Designing a nanobody against a Rhizobium MafI family immunity protein

A phenylalanine on one helix marks this site on the target, a MafI family immunity protein from an unclassified Rhizobium. Tyrosines, a leucine and several glutamates make up much of the surrounding surface.

Target sequence: MTEIERKISLLAQSFSGKVEQCQIDFAIEYIRYGESRLAFETLCEYICEANADMNLEDFKLILSISYSGFELDPLILIYLAKLVRDVPNSPSA

Starting nanobody (VHH): QVQLVETGGGLVQPGGSLRLSCTASGFTSRITAVTWYRQAPGKQRELVAVIVIRYGTTNYTDSVRGRFTISRDNTKNMVYLQMNSLKPEDTAVYYCNVGDPNSWGQGTQVTVSS

A model of the two together, with the target as the first chain:
Amino acid sequence: MTEIERKISLLAQSFSGKVEQCQIDFAIEYIRYGESRLAFETLCEYICEANADMNLEDFKLILSISYSGFELDPLILIYLAKLVRDVPNSPSA
Amino acid sequence: QVQLVETGGGLVQPGGSLRLSCTASGFTSRITAVTWYRQAPGKQRELVAVIVIRYGTTNYTDSVRGRFTISRDNTKNMVYLQMNSLKPEDTAVYYCNVGDPNSWGQGTQVTVSS
């Protein structure tokens, strides 16, 4: 498993319970078929659709993946930035 | 909301060919990938082929690689699955999907029998 695939998997875990699990599973399955960029973009779209709150660490992870060569649509990135909340450590993962 | 219609299924002999069509209508400007799935009786739905519209890449499950070809015609808002060298194991209802696991068409039946 490559480093970028590991990061995408960690991101998916962070949104368990905040995004429908069937959507997470659907997006992550693309990795097994060599479409990791599609997996990342799809997961980010589901996060936006769910208006899922995230902490700063989640957003940094999204940026790290995007900067590694899977650059997101700027409008999606702006929307994701608006979902960042100042909350203490998330108990889920 | 995107509406999907699958067509082109039918009964064929082993070794035969079929071309399935996926027609999308409604709000289509955001479709980033089209995926064909299939579901045989008593089995889970499985991914068969994917075409990523933005990057032009295609990928396939191993059991169909080299026999099936996914392609797109942007002028007609259509995606095709060309299925060659069909085997009885390919018998299933085939579905196309545009990135929403909660939104499926009726599918199209493919039956490969001697």

That phenylalanine, target F26, begins in contact with binder Y37 and W104 in the framework and N97 and P101 in CDR3. Numbering runs sequentially along each chain, without an antibody scheme. Every structure and binding outcome here is computed rather than measured. Each variant places substitutions in the parent, the best nanobody so far, which is replaced only when a variant improves on it.

1. Q: Does the R54Y variant lose predicted affinity for the target? A: Yes, a great deal. Binder R54, in CDR2, only grazes target E41, and the tyrosine variant cannot be placed reliably. A positive charge may suit this acidic neighborhood, but so faint a contact does not explain the size of the loss.

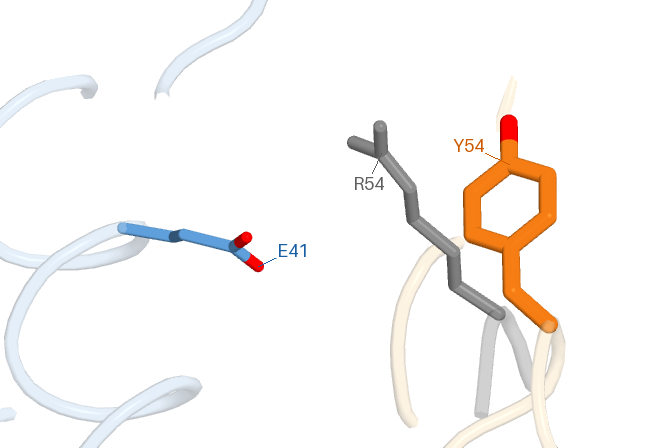
R54Y laid onto the parent's pose near target E41, with the old side chain gray, the new one orange and the target residue blue. Only one of the repeated predictions is pictured each time, with dashes for its possible hydrogen bonds; a bond that most other predictions lack is treated as absent in the text.

2. Q: Is modelled binding preserved in the R30M variant? A: No, it's reduced. Binder R30, in CDR1, forms salt bridges with target E45 and D73. Neutral methionine cannot make these, although without a dependable pose it is unclear whether that causes the decline.

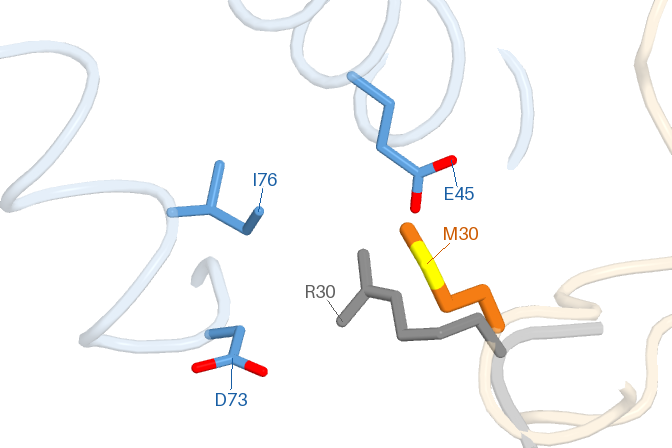
R30M laid onto the parent's pose, with target E45, D73 and I76.

3. Q: Would you expect T35S+T57R to loosen this binder's hold? A: No, the predicted hold is about the same. In CDR1, binder position 35 brushes target Y30 as either threonine or serine. In CDR2, R57 turns a marginal contact with target E35 into packing and a salt bridge. Binder T61 also gains contact with target Y33, while binder Y55 stops packing against target E41. An extra salt bridge need not bring a net gain.

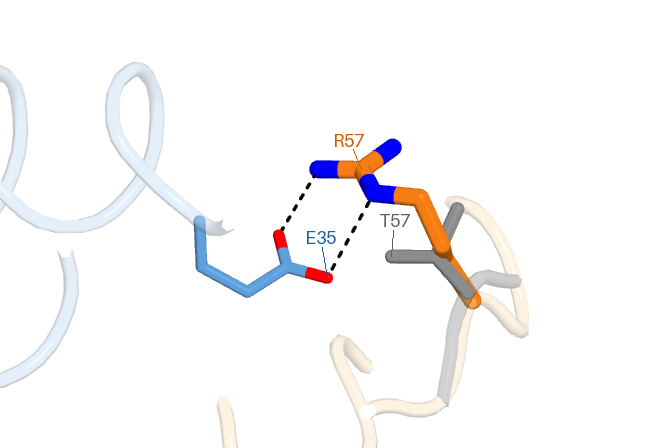
T57R beside target E35.

4. Q: Does the A33K+Y55W variant lose computed affinity? A: Yes, affinity is predicted to fall. Binder A33 in CDR1 rests against target L38, and binder Y55 in CDR2 packs and hydrogen-bonds with target R37 and E41. The variant has no trustworthy pose. Lysine may crowd the leucine, and tryptophan lacks tyrosine's hydroxyl, but their effects cannot be separated.

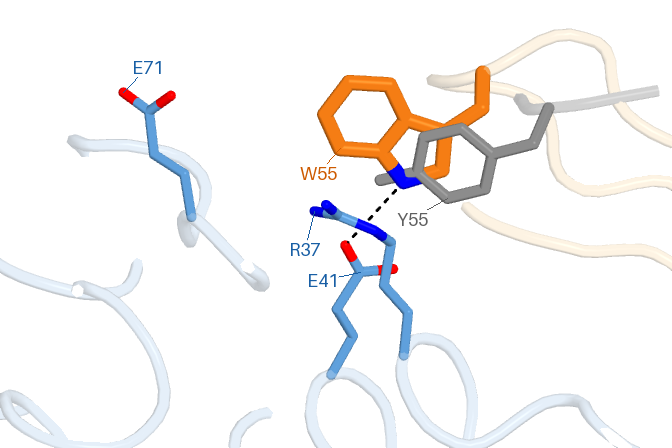
Y55W with target R37, E41 and E71.

5. Q: Is predicted binding preserved in the T57S+P101L variant? A: No, it's greatly reduced. Binder T57 hardly reaches target E35, whereas binder P101 nestles against target C22, Q23 and F26. That makes the proline's replacement the likelier cause, though the paired substitutions and an uncertain pose leave this unproven.

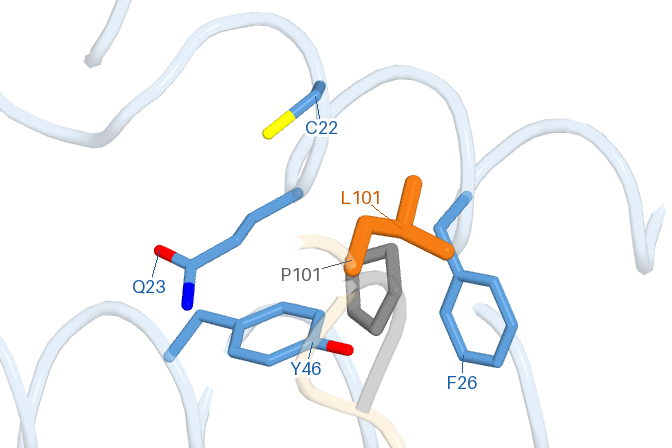
P101L with target C22, Q23, F26 and Y46.

6. Q: Would you expect R30H+N59L to loosen the hold? A: Yes, the modelled hold loosens sharply. In the parent, binder R30 makes its two salt bridges, while N59 in CDR2 packs against target E35 and hydrogen-bonds to it and to the backbone of target Y33. No convincing pose emerges for the variant. Histidine is mostly neutral and leucine's side chain cannot hydrogen-bond, so either could contribute.

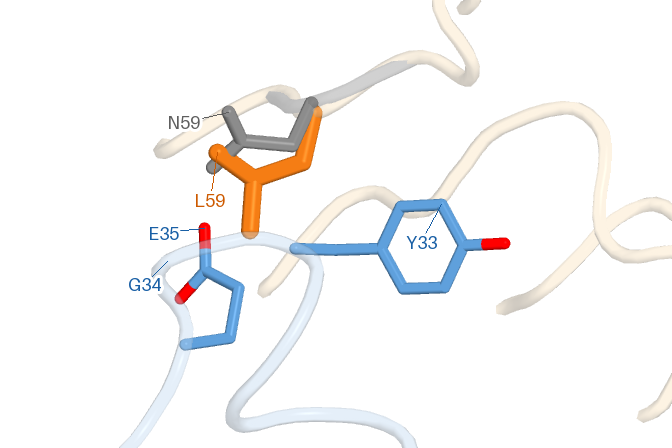
N59L laid onto the parent's pose, with target Y33, G34 and E35.

7. Q: Does the V52R+Y55D variant lose predicted affinity? A: No, it gains predicted affinity and becomes the parent. In CDR2, V52 lay against target L38; R52 instead forms a salt bridge with target E41 and packs beside target R37 despite their like charges. D55 gives up the tyrosine's contacts with those two residues. Binder L47 gains a backbone hydrogen bond to target Y33, while binder N59, N97 and N102 lose interactions with the target's Y33 backbone, F26 and E20, respectively. The new bonds may outweigh the losses, but credit belongs to the pair.

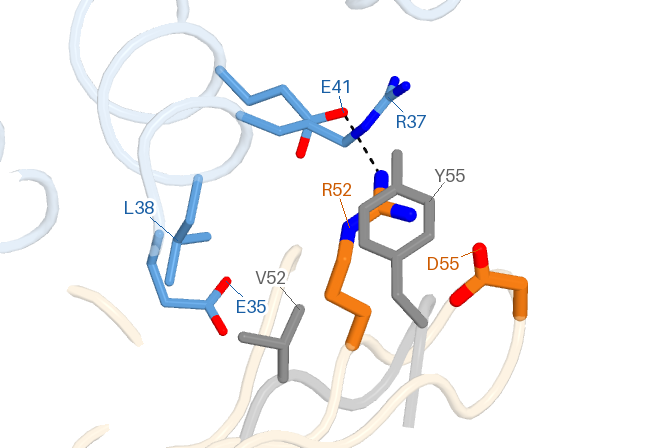
V52R+Y55D with target E35, R37, L38 and E41.

8. Q: Is computed binding preserved in the A33Y+G99I variant? A: No, it falls steeply. Binder A33 touches target L38, and the backbone of binder G99 in CDR3 hydrogen-bonds to target Y46. With both small residues enlarged, the nanobody finds no reliable placement, possibly because one or both positions lack room.

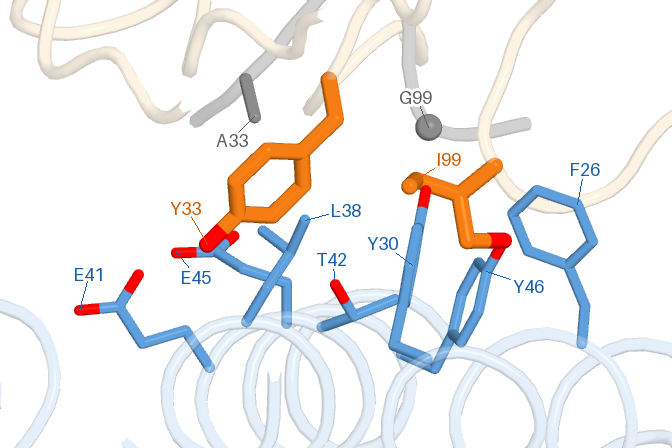
A33Y+G99I with nearby target residues including F26, L38 and Y46.

9. Q: Would you expect N97D to loosen the hold? A: Yes, the predicted hold is far looser. Binder N97 now only skims target F26. With D97 the nanobody adopts a different pose, where that residue lightly touches target K60 and L63. Because aspartate closely matches asparagine in size, the added negative charge is a plausible cause.

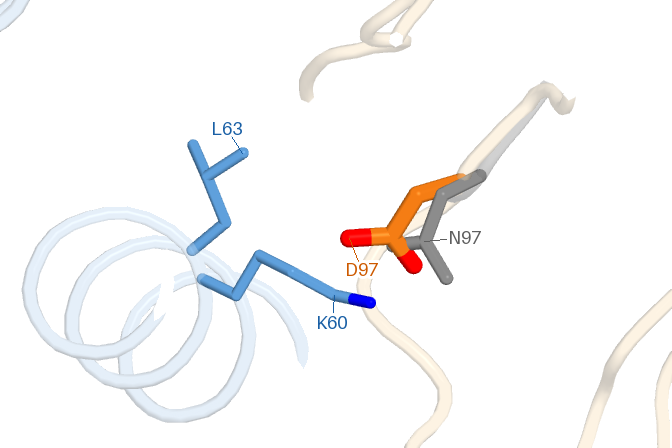
N97D with the parent laid onto the new pose, near target K60 and L63.

10. Q: Does the R52H variant lose modelled affinity? A: No, the predicted gain is large, and H52 is carried forward with D55. Binder R52 paired with target E41 but sat close to positively charged target R37. H52 instead hydrogen-bonds to target E35, and binder N102 recovers its hydrogen bond to target E20. A shorter, mostly neutral side chain probably relieves repulsion while still offering a polar partner.

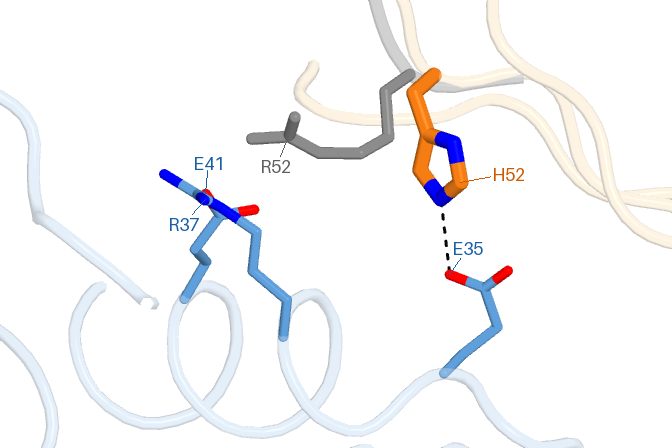
R52H with target E35, R37 and E41.

11. Q: Is predicted binding preserved in the R30D+G99R variant? A: No, it's much reduced. In this parent, binder R30 forms salt bridges with target E45 and E49; D30 makes no lasting contact. Binder R99 keeps the backbone bond to target Y46, packs against target L38 and T42, hydrogen-bonds to T42 and pairs with E45. These gains do not explain the outcome, which might reflect repulsion of the aspartate or strain from replacing glycine.

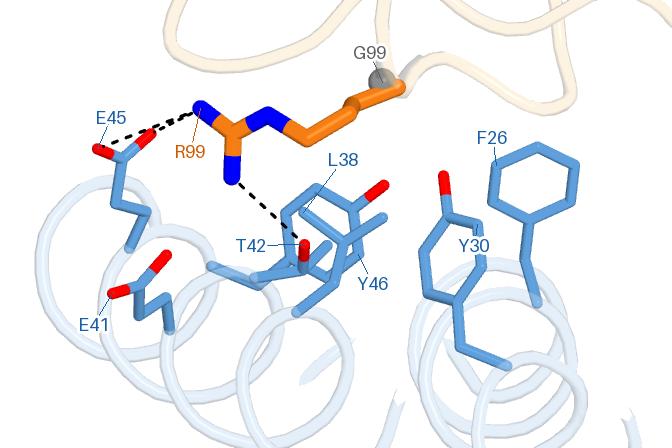
G99R with nearby target residues including L38, T42, E45 and Y46.

12. Q: Would you expect V34A to loosen the hold? A: No, the computed hold is essentially unchanged, and the parent stays. Neither valine nor alanine at this CDR1 position keeps contact with the target. Binder R54 picks up a salt bridge with target E41, without evident benefit.

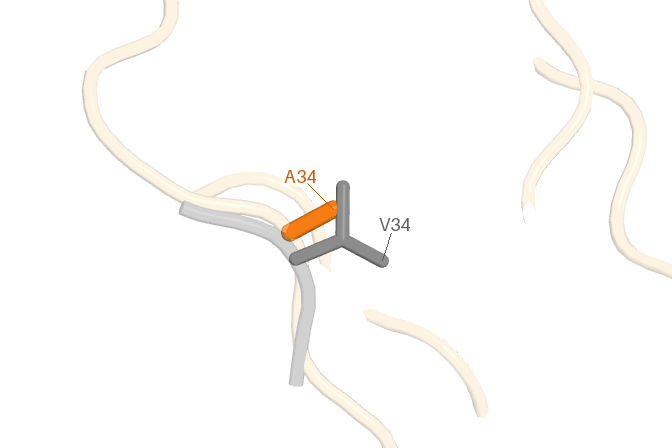
V34A, with no target residue close enough to draw.

13. Q: Does the H52E+N102D variant lose predicted affinity? A: Yes, heavily. Binder H52 and N102 hydrogen-bond to target E35 and E20, respectively, and the variant yields no credible pose. Each substitution puts an acid where a hydrogen-bond donor faced a glutamate, so repulsion at either site is a reasonable inference.

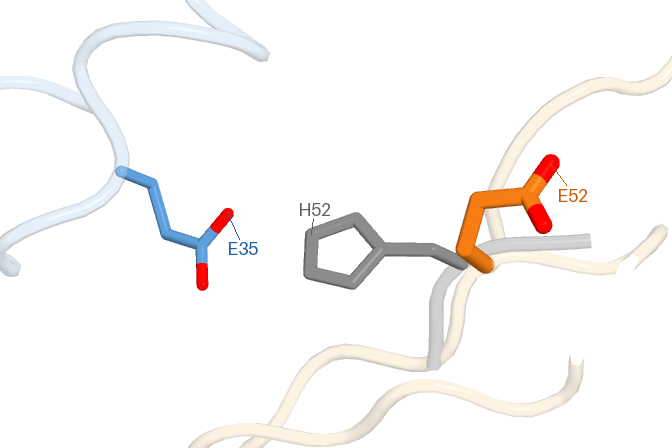
H52E laid onto the parent's pose beside target E35.

14. Q: Is modelled binding preserved in the G99H+P101K variant? A: No, it drops severely. Binder H99 meets target L38 but lacks glycine's backbone bond to target Y46, and K101 abandons proline's contacts with target C22, Q23 and F26. Binder Y37 gains a hydrogen bond to target Y30, but binder R30 and N102 lose their bonds to target E45 and E20. Together the substitutions appear to unseat CDR3.

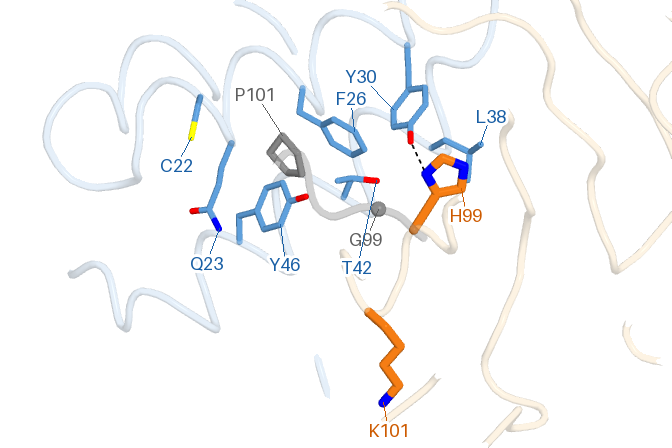
G99H+P101K with target residues including C22, Q23, F26, L38 and Y46.

15. Q: Would you expect R30P to loosen the hold? A: No, the predicted hold stays about level, and the parent keeps R30. Proline gives up arginine's salt bridges with target E45 and E49 and makes no stable contact of its own. Those bridges therefore seem dispensable in this parent, perhaps because water competes well for such charges.

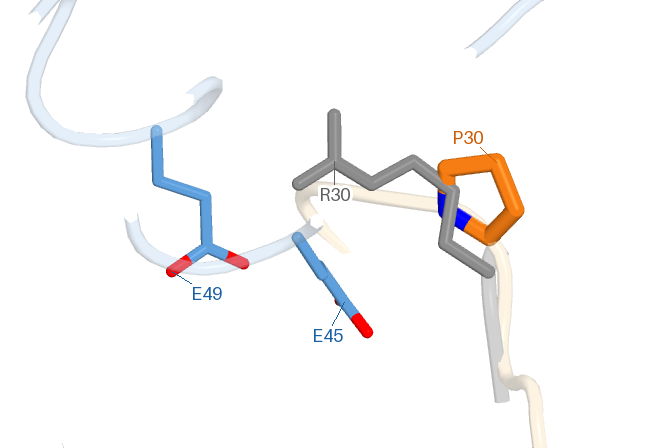
R30P with target E45 and E49.

16. Q: Does the T35I+N59S variant lose computed affinity? A: Yes, a loss is predicted. Binder T35 only brushed target Y30, while I35 packs against target L38. Binder S59 retains a hydrogen bond to target E35 but lacks asparagine's packing there and its bond to the target Y33 backbone. Binder R54 gains a bond to the target E71 backbone, and binder N102 loses its bond to target E20. Either added bulk at 35 or shorter reach at 59 could be responsible.

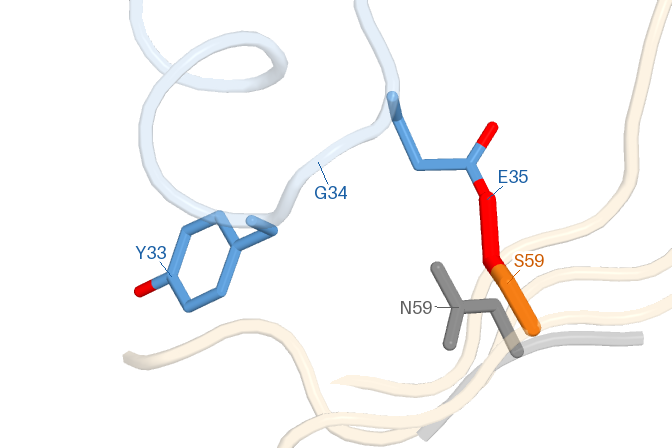
N59S with target Y33, G34 and E35.

17. Q: Is predicted binding preserved with T35I alone? A: No, it's reduced. Isoleucine packs against target Y30, which threonine scarcely touched, so the contacts offer no clear explanation. The position may prefer a small, polar side chain. This substitution could also account for the previous variant's decline.

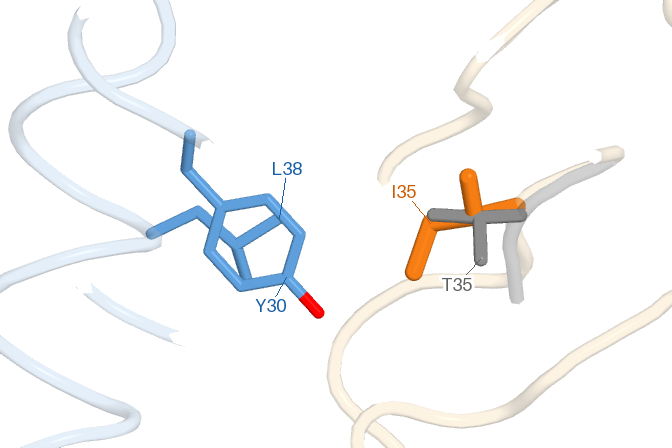
T35I with target Y30 and L38.

18. Q: Would you expect P101L alone to loosen the hold? A: Yes, the modelled hold loosens greatly. Leucine still touches target C22, Q23 and F26, but neighboring binder N102 loses its hydrogen bond to target E20. Proline's rigid ring may shape CDR3 in a way that hydrophobic contact alone cannot replace.

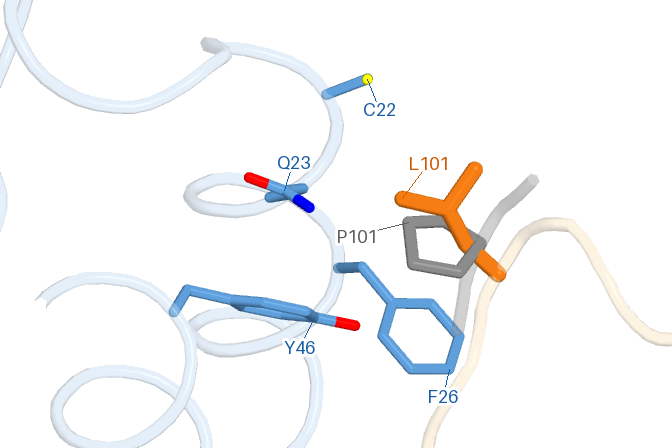
P101L among target C22, Q23, F26 and Y46.

19. Q: Does the R30G+N59K variant lose predicted affinity? A: Yes, it does. Binder G30 only grazes target E45, with no salt bridges. Binder K59 lies against target G34 and E35 but loses both of asparagine's hydrogen bonds. Since R30P is tolerated, position 59 is the stronger suspect, although glycine's flexibility could also matter.

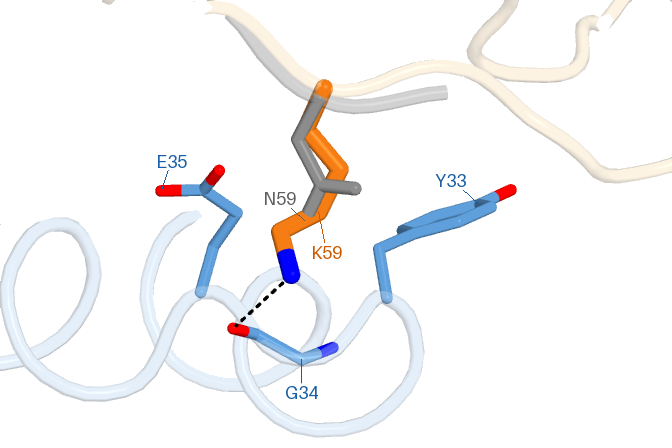
N59K with target Y33, G34 and E35.

The best design overall is variant 10, which differs from the start by V52H+Y55D. Its interface is confidently modelled, and its predicted binding is far better than the starting nanobody's.

Final sequence: QVQLVETGGGLVQPGGSLRLSCTASGFTSRITAVTWYRQAPGKQRELVAVIHIRDGTTNYTDSVRGRFTISRDNTKNMVYLQMNSLKPEDTAVYYCNVGDPNSWGQGTQVTVSS

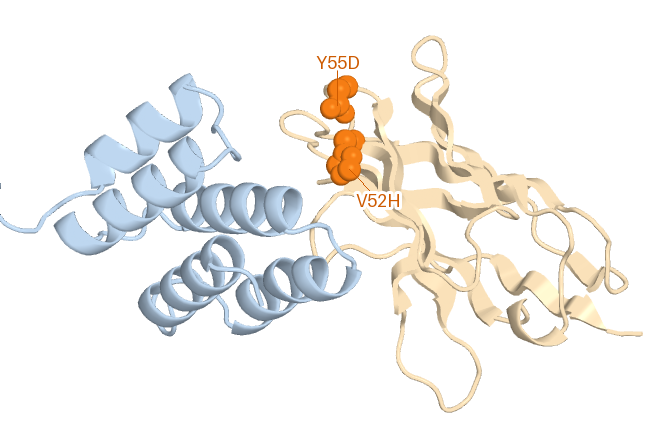
The final complex, with the target pale blue, the binder pale orange and the V52H+Y55D side chains as orange spheres.

The predictions favor a binder that covers the target's aromatic residues with nonpolar side chains. Binder Y37, W104 and P101 meet target F26, while binder L47 lies against target Y30 and Y33. Of these, only P101 is varied, and every replacement fares far worse. Small residues also appear preferable at binder positions 33 and 99, beside target L38 and Y46, though that evidence comes from paired substitutions. Binder position 35 seems best kept small and polar.

At the target's glutamates, the predictions favor largely neutral hydrogen-bond donors: binder H52 and N59 for target E35, and binder N102 for target E20. Histidine at 52 gives the clearest single gain. They also favor keeping binder R54 and N97 despite their sparse contacts, whereas the salt bridges of binder R30 and the contacts of the original Y55 can be given up in some settings. The choices to avoid, by these predictions, are acids facing the target's glutamates, arginine in place of histidine at binder 52 near target R37, extra bulk at the small positions and loss of the CDR3 proline.